The target was a DUF4332 domain-containing protein.

Target sequence: MASYSIVAIEGIGAVFAEKLKAAGVTTTEKLLERGKDPKGRKELALVSGVDEARILKWTNMADLMRIKGIAEEYSELLEAAGVDTVKELRNRKPANLTKALADVNEKRKLVRALPPESVVTGWIEQAKSLPPMMTY

Starting binder sequence: GPPPKPGPNGEPETAEQTRERARRIREWYEAQDDPDDKELLERAKPVLDEAIRIYEEKEAAAAQ

A model of the two together, with the target as the first chain:
């Protein structure tokens, strides 16, 4: 499983990263392990002092970042296109998602180069092969 | 009452603030008559203790 520093997640700045670090969470792998189910998210929020909604959002991002290519450039673009989870990604059709990403980026200018459909297809294929980890 | 919510932008926490938050967590969850709450508290205690230790070390290093 690919693992990155938690600051690779958009929205986790120095203050939130320090709180998660103090609770034992410094990587996307650990965040996913601790936050993958509702009891774990409640516990992590309690011990870190970070609100449960942020814990859930960032754990979903860590789950997406198991997919090669997403953590490097495109996680914010996917979120803006309504893809917040691996479950949502695996259920998208590549042509439709590719168009949705283009439409969102036209308005928000989040990336300089859009992913071609072949790259999006690869993300969806990875999403279908990954073991599900998140519960709600 | 229940433990306080974090601020909207995430404020840094001192060791003293974390000790106070840990005290309030213990008080709230010990008062509950629910085994799930008691289990949550027992799992949270060592993580909170370690967080306090981490903040204490950081503050002591900054004071040098």
């Amino acid at each position: 499983m690919a693992s990155y520093s938690i600051v690779a997640i958009e929205g986790i700045g120095a203050v939130f990263a320090e709180k998660l670090k103090a609770a034992g969470v410094t990587t996307t792998e650990k965040l996913l392990e601790r936050g993958k189910d509702p009891k774990g998210r409640k516990e992590l929020a309690l011990v870190s002092g970070v609100d449960e909604a942020r814990i859930l959002k960032w754990t979903n991002m860590a789950d997406l970042m198991r997919i090669k290519g997403i953590a490097e450039e495109y996680s914010e673009l996917l979120e803006a296109a309504g893809v917040d989870t691996v479950k949502e990604l695996r259920n998208r059709k590549p042509a439709n998602l590719t168009k949705a990403l283009a439409d969102v980026n036209e308005k928000r200018k989040l990336v300089r180069a859009l992913p071609p459909e072949s790259v999006v297809t690869g993300w969806i294929e990875q999403a279908k092969s990954l073991p599900p980890m998140m519960t709600y | 009452g229940p433990p306080p919510k974090p601020g909207p932008n995430g404020e840094p926490e001192t060791a003293e603030q974390t000790r106070e938050r840990a005290r309030r967590i213990r008080e709230w969850y010990e008062a509950q008559d629910d085994p799930d709450d008691k289990e949550l508290l027992e799992r949270a205690k060592p993580v909170l203790d370690e967080a306090i230790r981490i903040y204490e070390e950081k503050e002591a290093a900054a004071a040098q």

All structures and mutation effects described here were predicted by computation, not measured in experiments.

## Variant 1: G10D

In the starting design, the first reference, binder loop residue G10 lightly brushed target V15, F16 and K19. G10D left predicted binding unchanged and was not kept. The aspartate only grazed target V15 and F16, which suggests room for a side chain but little to gain from it here.

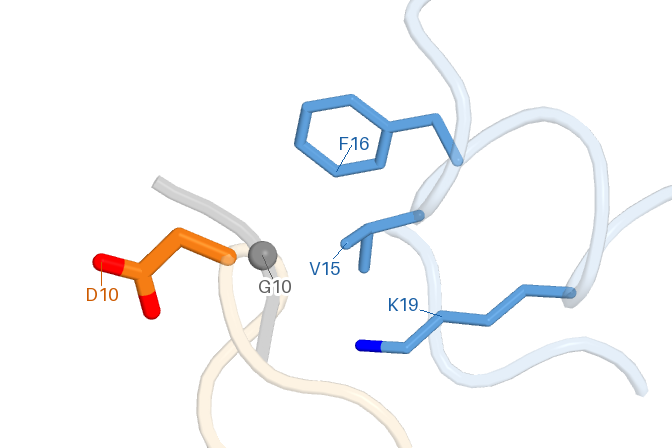
G10D near target V15, F16 and K19, with the old residue gray, the new one orange and target residues blue. Each close-up shows one of several predicted models, with close polar atoms joined by dashes; only those that persist from model to model count as bonds in the text.

## Variant 2: I54V

I54V shortened a side chain in the binder's second helix that rested against target A22. Predicted binding was reduced. Valine still reached A22, but binder K58 stopped packing against target E18, so the smaller residue may have loosened this end of the helix.

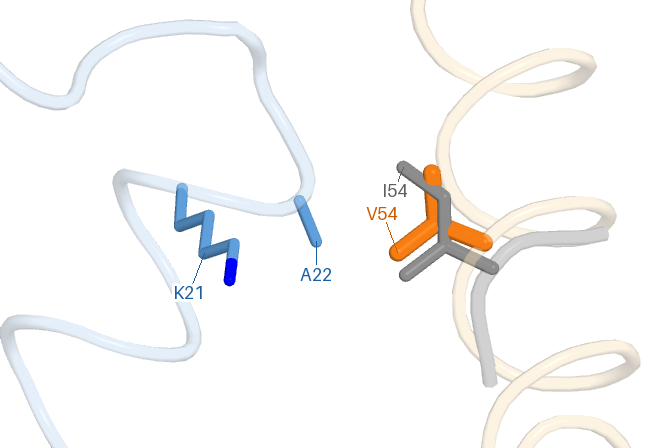
I54V with target K21 and A22.

## Variant 3: L48A

Binder L48, also in the second helix, lay against target V47. With L48A, the design was expected to be a far weaker binder. It could not be placed reliably on the target, plausibly because alanine is too short to cover that hydrophobic valine.

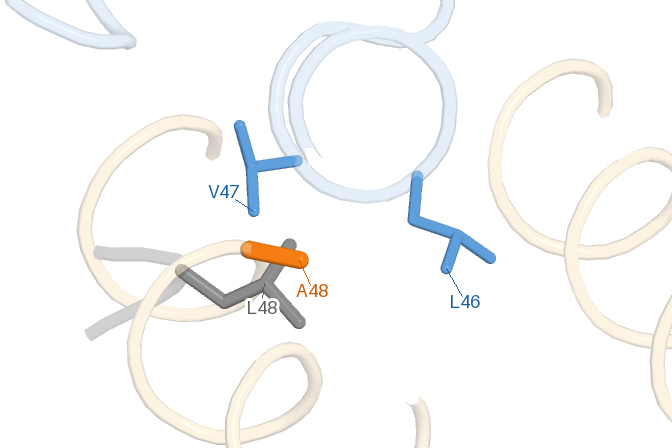
L48A beside target L46 and V47.

## Variant 4: T18F

T18F replaced a first-helix threonine that had no consistent target contact. Predicted binding improved, and this variant became the reference.

The phenylalanine just skimmed target V47. Elsewhere, binder E39 gained a salt bridge to target K39, while binder P6, R43 and Y55 lost packing against target V50, E43 and E18, respectively. The benefit may therefore have come from a shift in how the binder sat as much as from the ring's own contact.

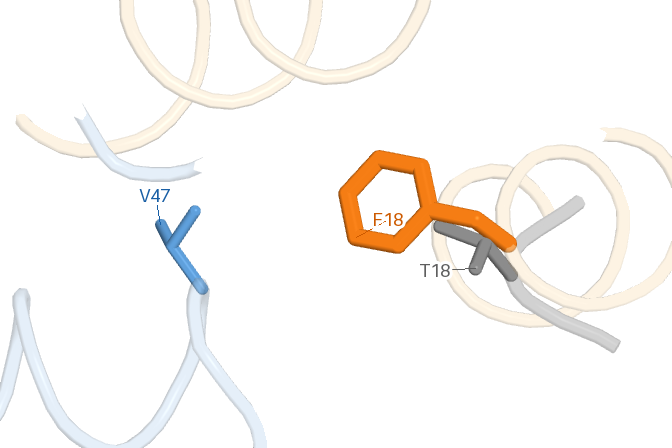
T18F with target V47.

## Variant 5: A51M

Binder A51 sat in the second helix against target A22. A51M was predicted to be neutral, and the reference stayed as it was. Methionine stretched across target A22, A23 and V47, a sensible match for a nonpolar patch, yet the wider coverage brought no evident advantage in this background.

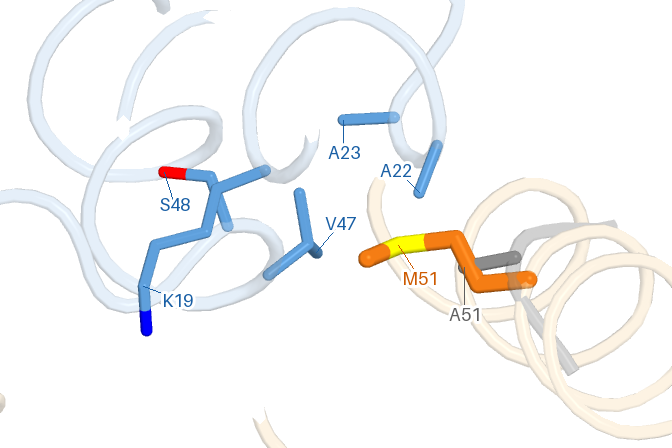
A51M among target K19, A22, A23, V47 and S48.

## Variant 6: I52E

I52E put a charge on the second helix, where the isoleucine made no lasting contact with the target. Predicted binding stayed about the same, and the mutation was not retained. Glutamate also stayed clear of the target, which probably explains the tolerance.

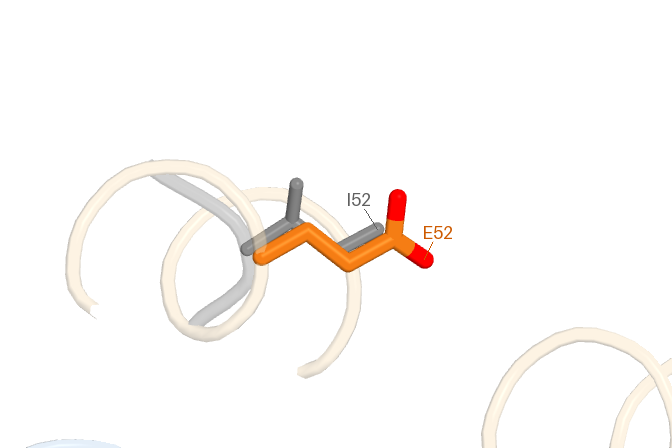
I52E on the binder, with no target residue close enough to show.

## Variant 7: E11Y+R21E+A44Y

Before these mutations, binder loop residue E11 made a backbone hydrogen bond to target K19. First-helix R21 hydrogen-bonded to the backbone of target L46 and V47, and second-helix A44 grazed target E43 and V47. The combination was predicted to be strongly deleterious.

No dependable binding arrangement emerged. Glutamate cannot replace arginine as a donor to backbone carbonyls, and tyrosine may have been too bulky at position 44, but the individual effects were not separated.

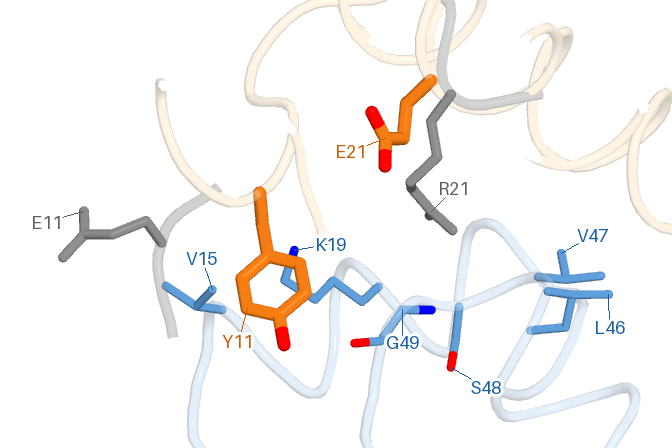
E11Y and R21E laid onto the earlier design's pose, with target V15, K19, L46, V47, S48 and G49.

## Variant 8: G10D+A51M+I54V

Binder G10 brushed target V15 and F16, while binder A51 and I54 both rested on target A22. Mutated together, they gave a design expected to be a stronger binder. It became the reference, with T18F retained.

D10 grazed target V15, M51 covered target A22, A23 and V47, and V54 stayed on A22. Binder V47 lost its packing against target A23. Singly, these mutations had been neutral or deleterious in the predictions. Perhaps the longer methionine and shorter valine, a helical turn apart, fitted well together, although I54V had been tried alone only before T18F.

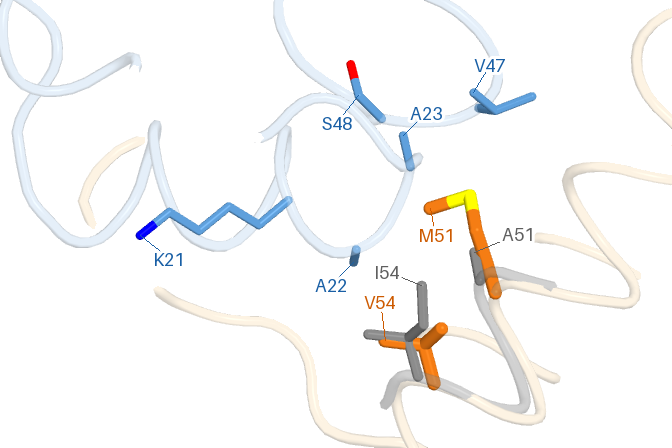
A51M and I54V with target K21, A22, A23, V47 and S48.

## Variant 9: V54D+Y55F+K58G

Toward the end of the second helix, binder V54 and Y55 contacted target A22, and binder K58 formed a salt bridge with target E18. Replacing all three greatly reduced predicted binding.

F55 still met A22, but D54 and G58 had no stable contacts, and binder N9 came off target F16. A charge beside a nonpolar patch, the missing salt bridge and glycine's poor helix propensity could each have contributed.

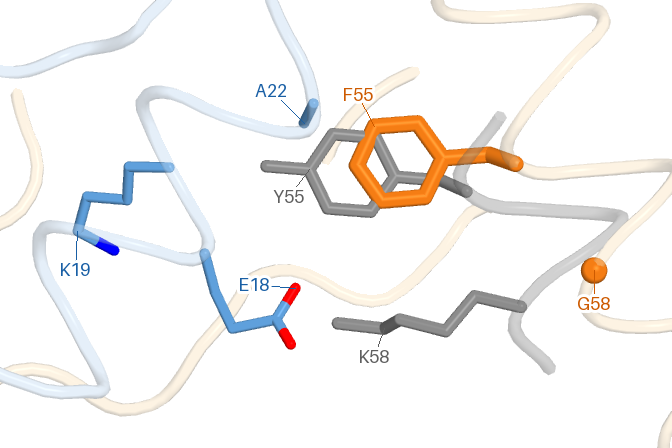
Y55F and K58G with target E18, K19 and A22.

## Variant 10: Y55M

Y55M removed the binder's aromatic ring lying against target A22. The mutation was predicted to be deleterious. Methionine made only glancing contact with A22, and binder V54 and N9 lost their packing against target A22 and F16, respectively. A rigid ring may support this region better than a flexible chain.

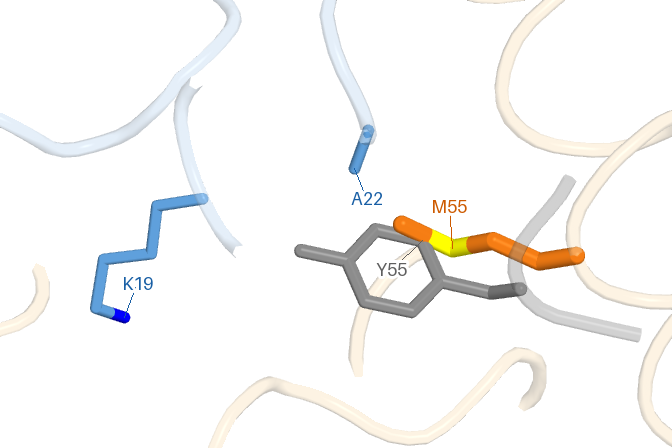
Y55M near target K19 and A22.

## Variant 11: L40Y

Early in the second helix, binder L40 nestled among target K42, E43 and L46. Predicted binding fell sharply with L40Y, and the bound position became uncertain. Leucine probably fits against target L46 and the aliphatic stems of the charged residues in a way that the larger, more polar tyrosine cannot.

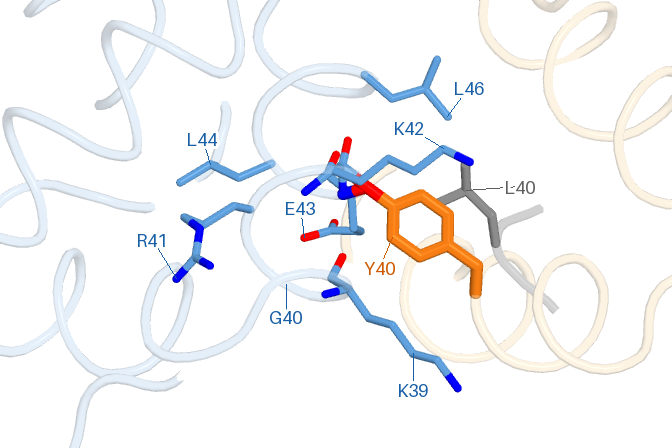
L40Y with target K39, G40, R41, K42, E43, L44 and L46.

## Variant 12: W28Y

W28Y changed a first-helix tryptophan that had no regular contact with the target. It was predicted to be beneficial and was carried into the new reference.

Tyrosine did not engage the target either, but the binder's loop contacts changed. P8 gained packing against target D51, and N9 made backbone hydrogen bonds to target K19 and the backbone of G49. Binder P6 and N9 lost packing against target G49 and F16, respectively. The effect was presumably indirect, though the contacts do not show how it arose.

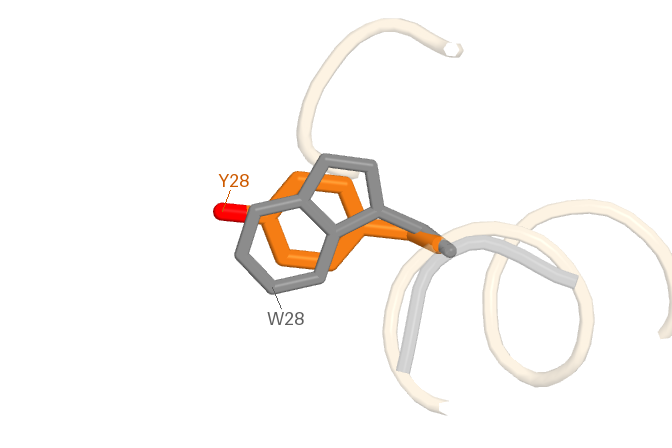
W28Y on the binder, with no target residue near enough to draw.

## Variant 13: M51K

Binder M51 spanned target A22, A23 and V47. The M51K variant was expected to be a much weaker binder, and its complex could not be modelled with confidence. Lysine has a similar reach, so the likely problem was its charge on a nonpolar patch that had accepted both alanine and methionine.

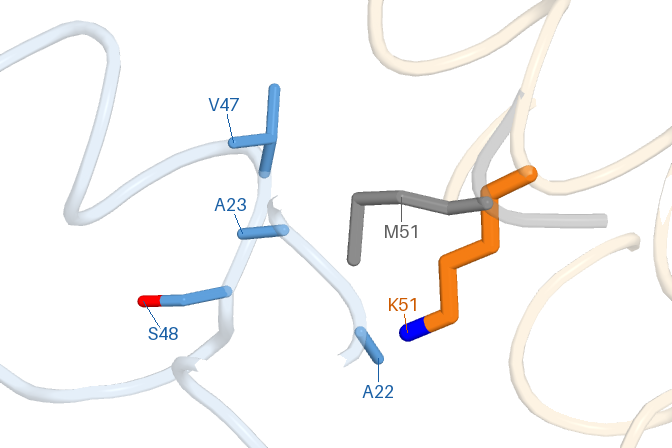
M51K with target A22, A23, V47 and S48.

## Variant 14: E13Q

E13Q neutralized a binder loop glutamate that formed a salt bridge with target K19. Predicted binding was greatly reduced.

Glutamine held no steady contact. Binder N9 lost its hydrogen bond to target K19, and binder D10 moved off target F16 and away from the like-charged target D51, while binder E11 gained packing against K19. Since glutamine is nearly the same size, the charge probably helped anchor the loop.

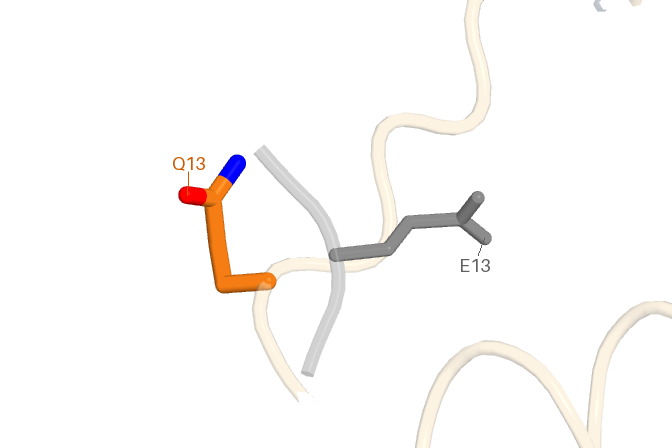
E13Q with the old binder laid onto the new pose and no target residue close enough to show.

## Variant 15: M51A

M51A restored the starting alanine where methionine covered target A22, A23 and V47. The reversion was predicted to be deleterious.

Alanine reached only A22. Binder V47 and K58 regained packing against target A23 and E18, respectively, but binder P8 came off target D51 and binder N9 lost its hydrogen bond to target G49. Methionine's reach apparently mattered here, unlike in variant 5, so its value seems to depend on the surrounding sequence.

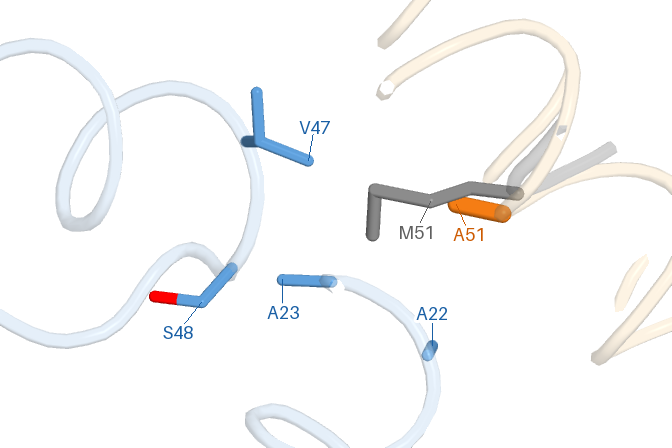
M51A beside target A22, A23, V47 and S48.

## Variant 16: E13D+E39N+L40S

Binder E13 paired with target K19, binder E39 packed and formed a salt bridge with target K39, and binder L40 sat among target K42, E43 and L46. Together, the mutations were predicted to be highly deleterious, leaving no reliable placement. A shorter acid, a lost charge and a small polar replacement for leucine were all plausible causes, and none could be singled out.

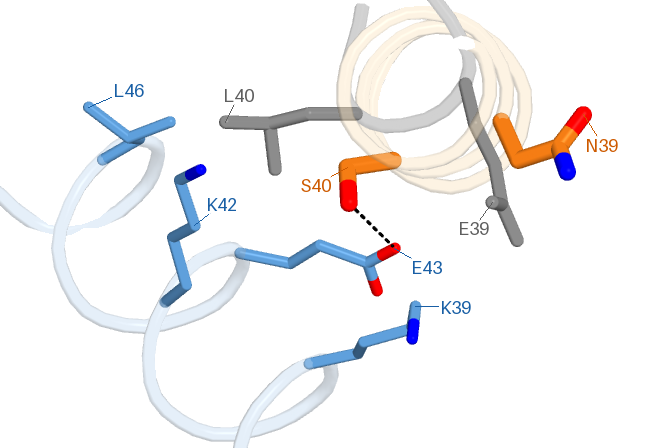
L40S and E39N with target K39, K42, E43 and L46.

## What this target wants from a binder

The best design was variant 12, carrying G10D+T18F+W28Y+A51M+I54V. Its interface was confidently modelled, and it was expected to be a far stronger binder than the start.

Final sequence: GPPPKPGPNDEPETAEQFRERARRIREYYEAQDDPDDKELLERAKPVLDEMIRVYEEKEAAAAQ

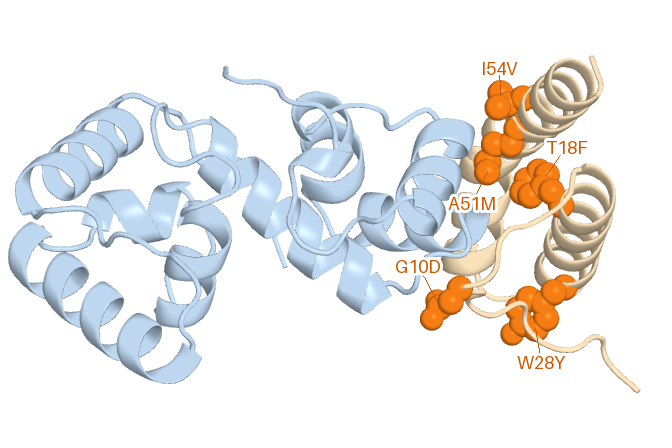
The final complex, with the target pale blue, the binder pale orange and side chains that differ from the start as orange spheres.

The predictions favored well-fitted nonpolar side chains along the binder's second helix: leucine at 40 against target K42, E43 and L46, leucine at 48 against target V47, and methionine at 51 across target A22, A23 and V47. An aromatic ring at 55 suited target A22, while valine at 54 was favored only in combination. In the first helix, I25 and Y29 covered target L46, and F18 and Y28 helped despite little or no direct contact.

Polar contacts surrounded this patch. Binder E13 paired with target K19, the charge interaction best supported by a single mutation. Binder D10, E39, R43 and K58 formed salt bridges with target R54, K39, E43 and E18, respectively, and binder R21 hydrogen-bonded to the target backbone from L46 to S48.

The predictions argued against tyrosine at binder position 40, trimming L48, charging or shortening M51, replacing the ring at 55 with methionine, and neutralizing E13. They also disfavored the combinations that removed R21, E39 or K58.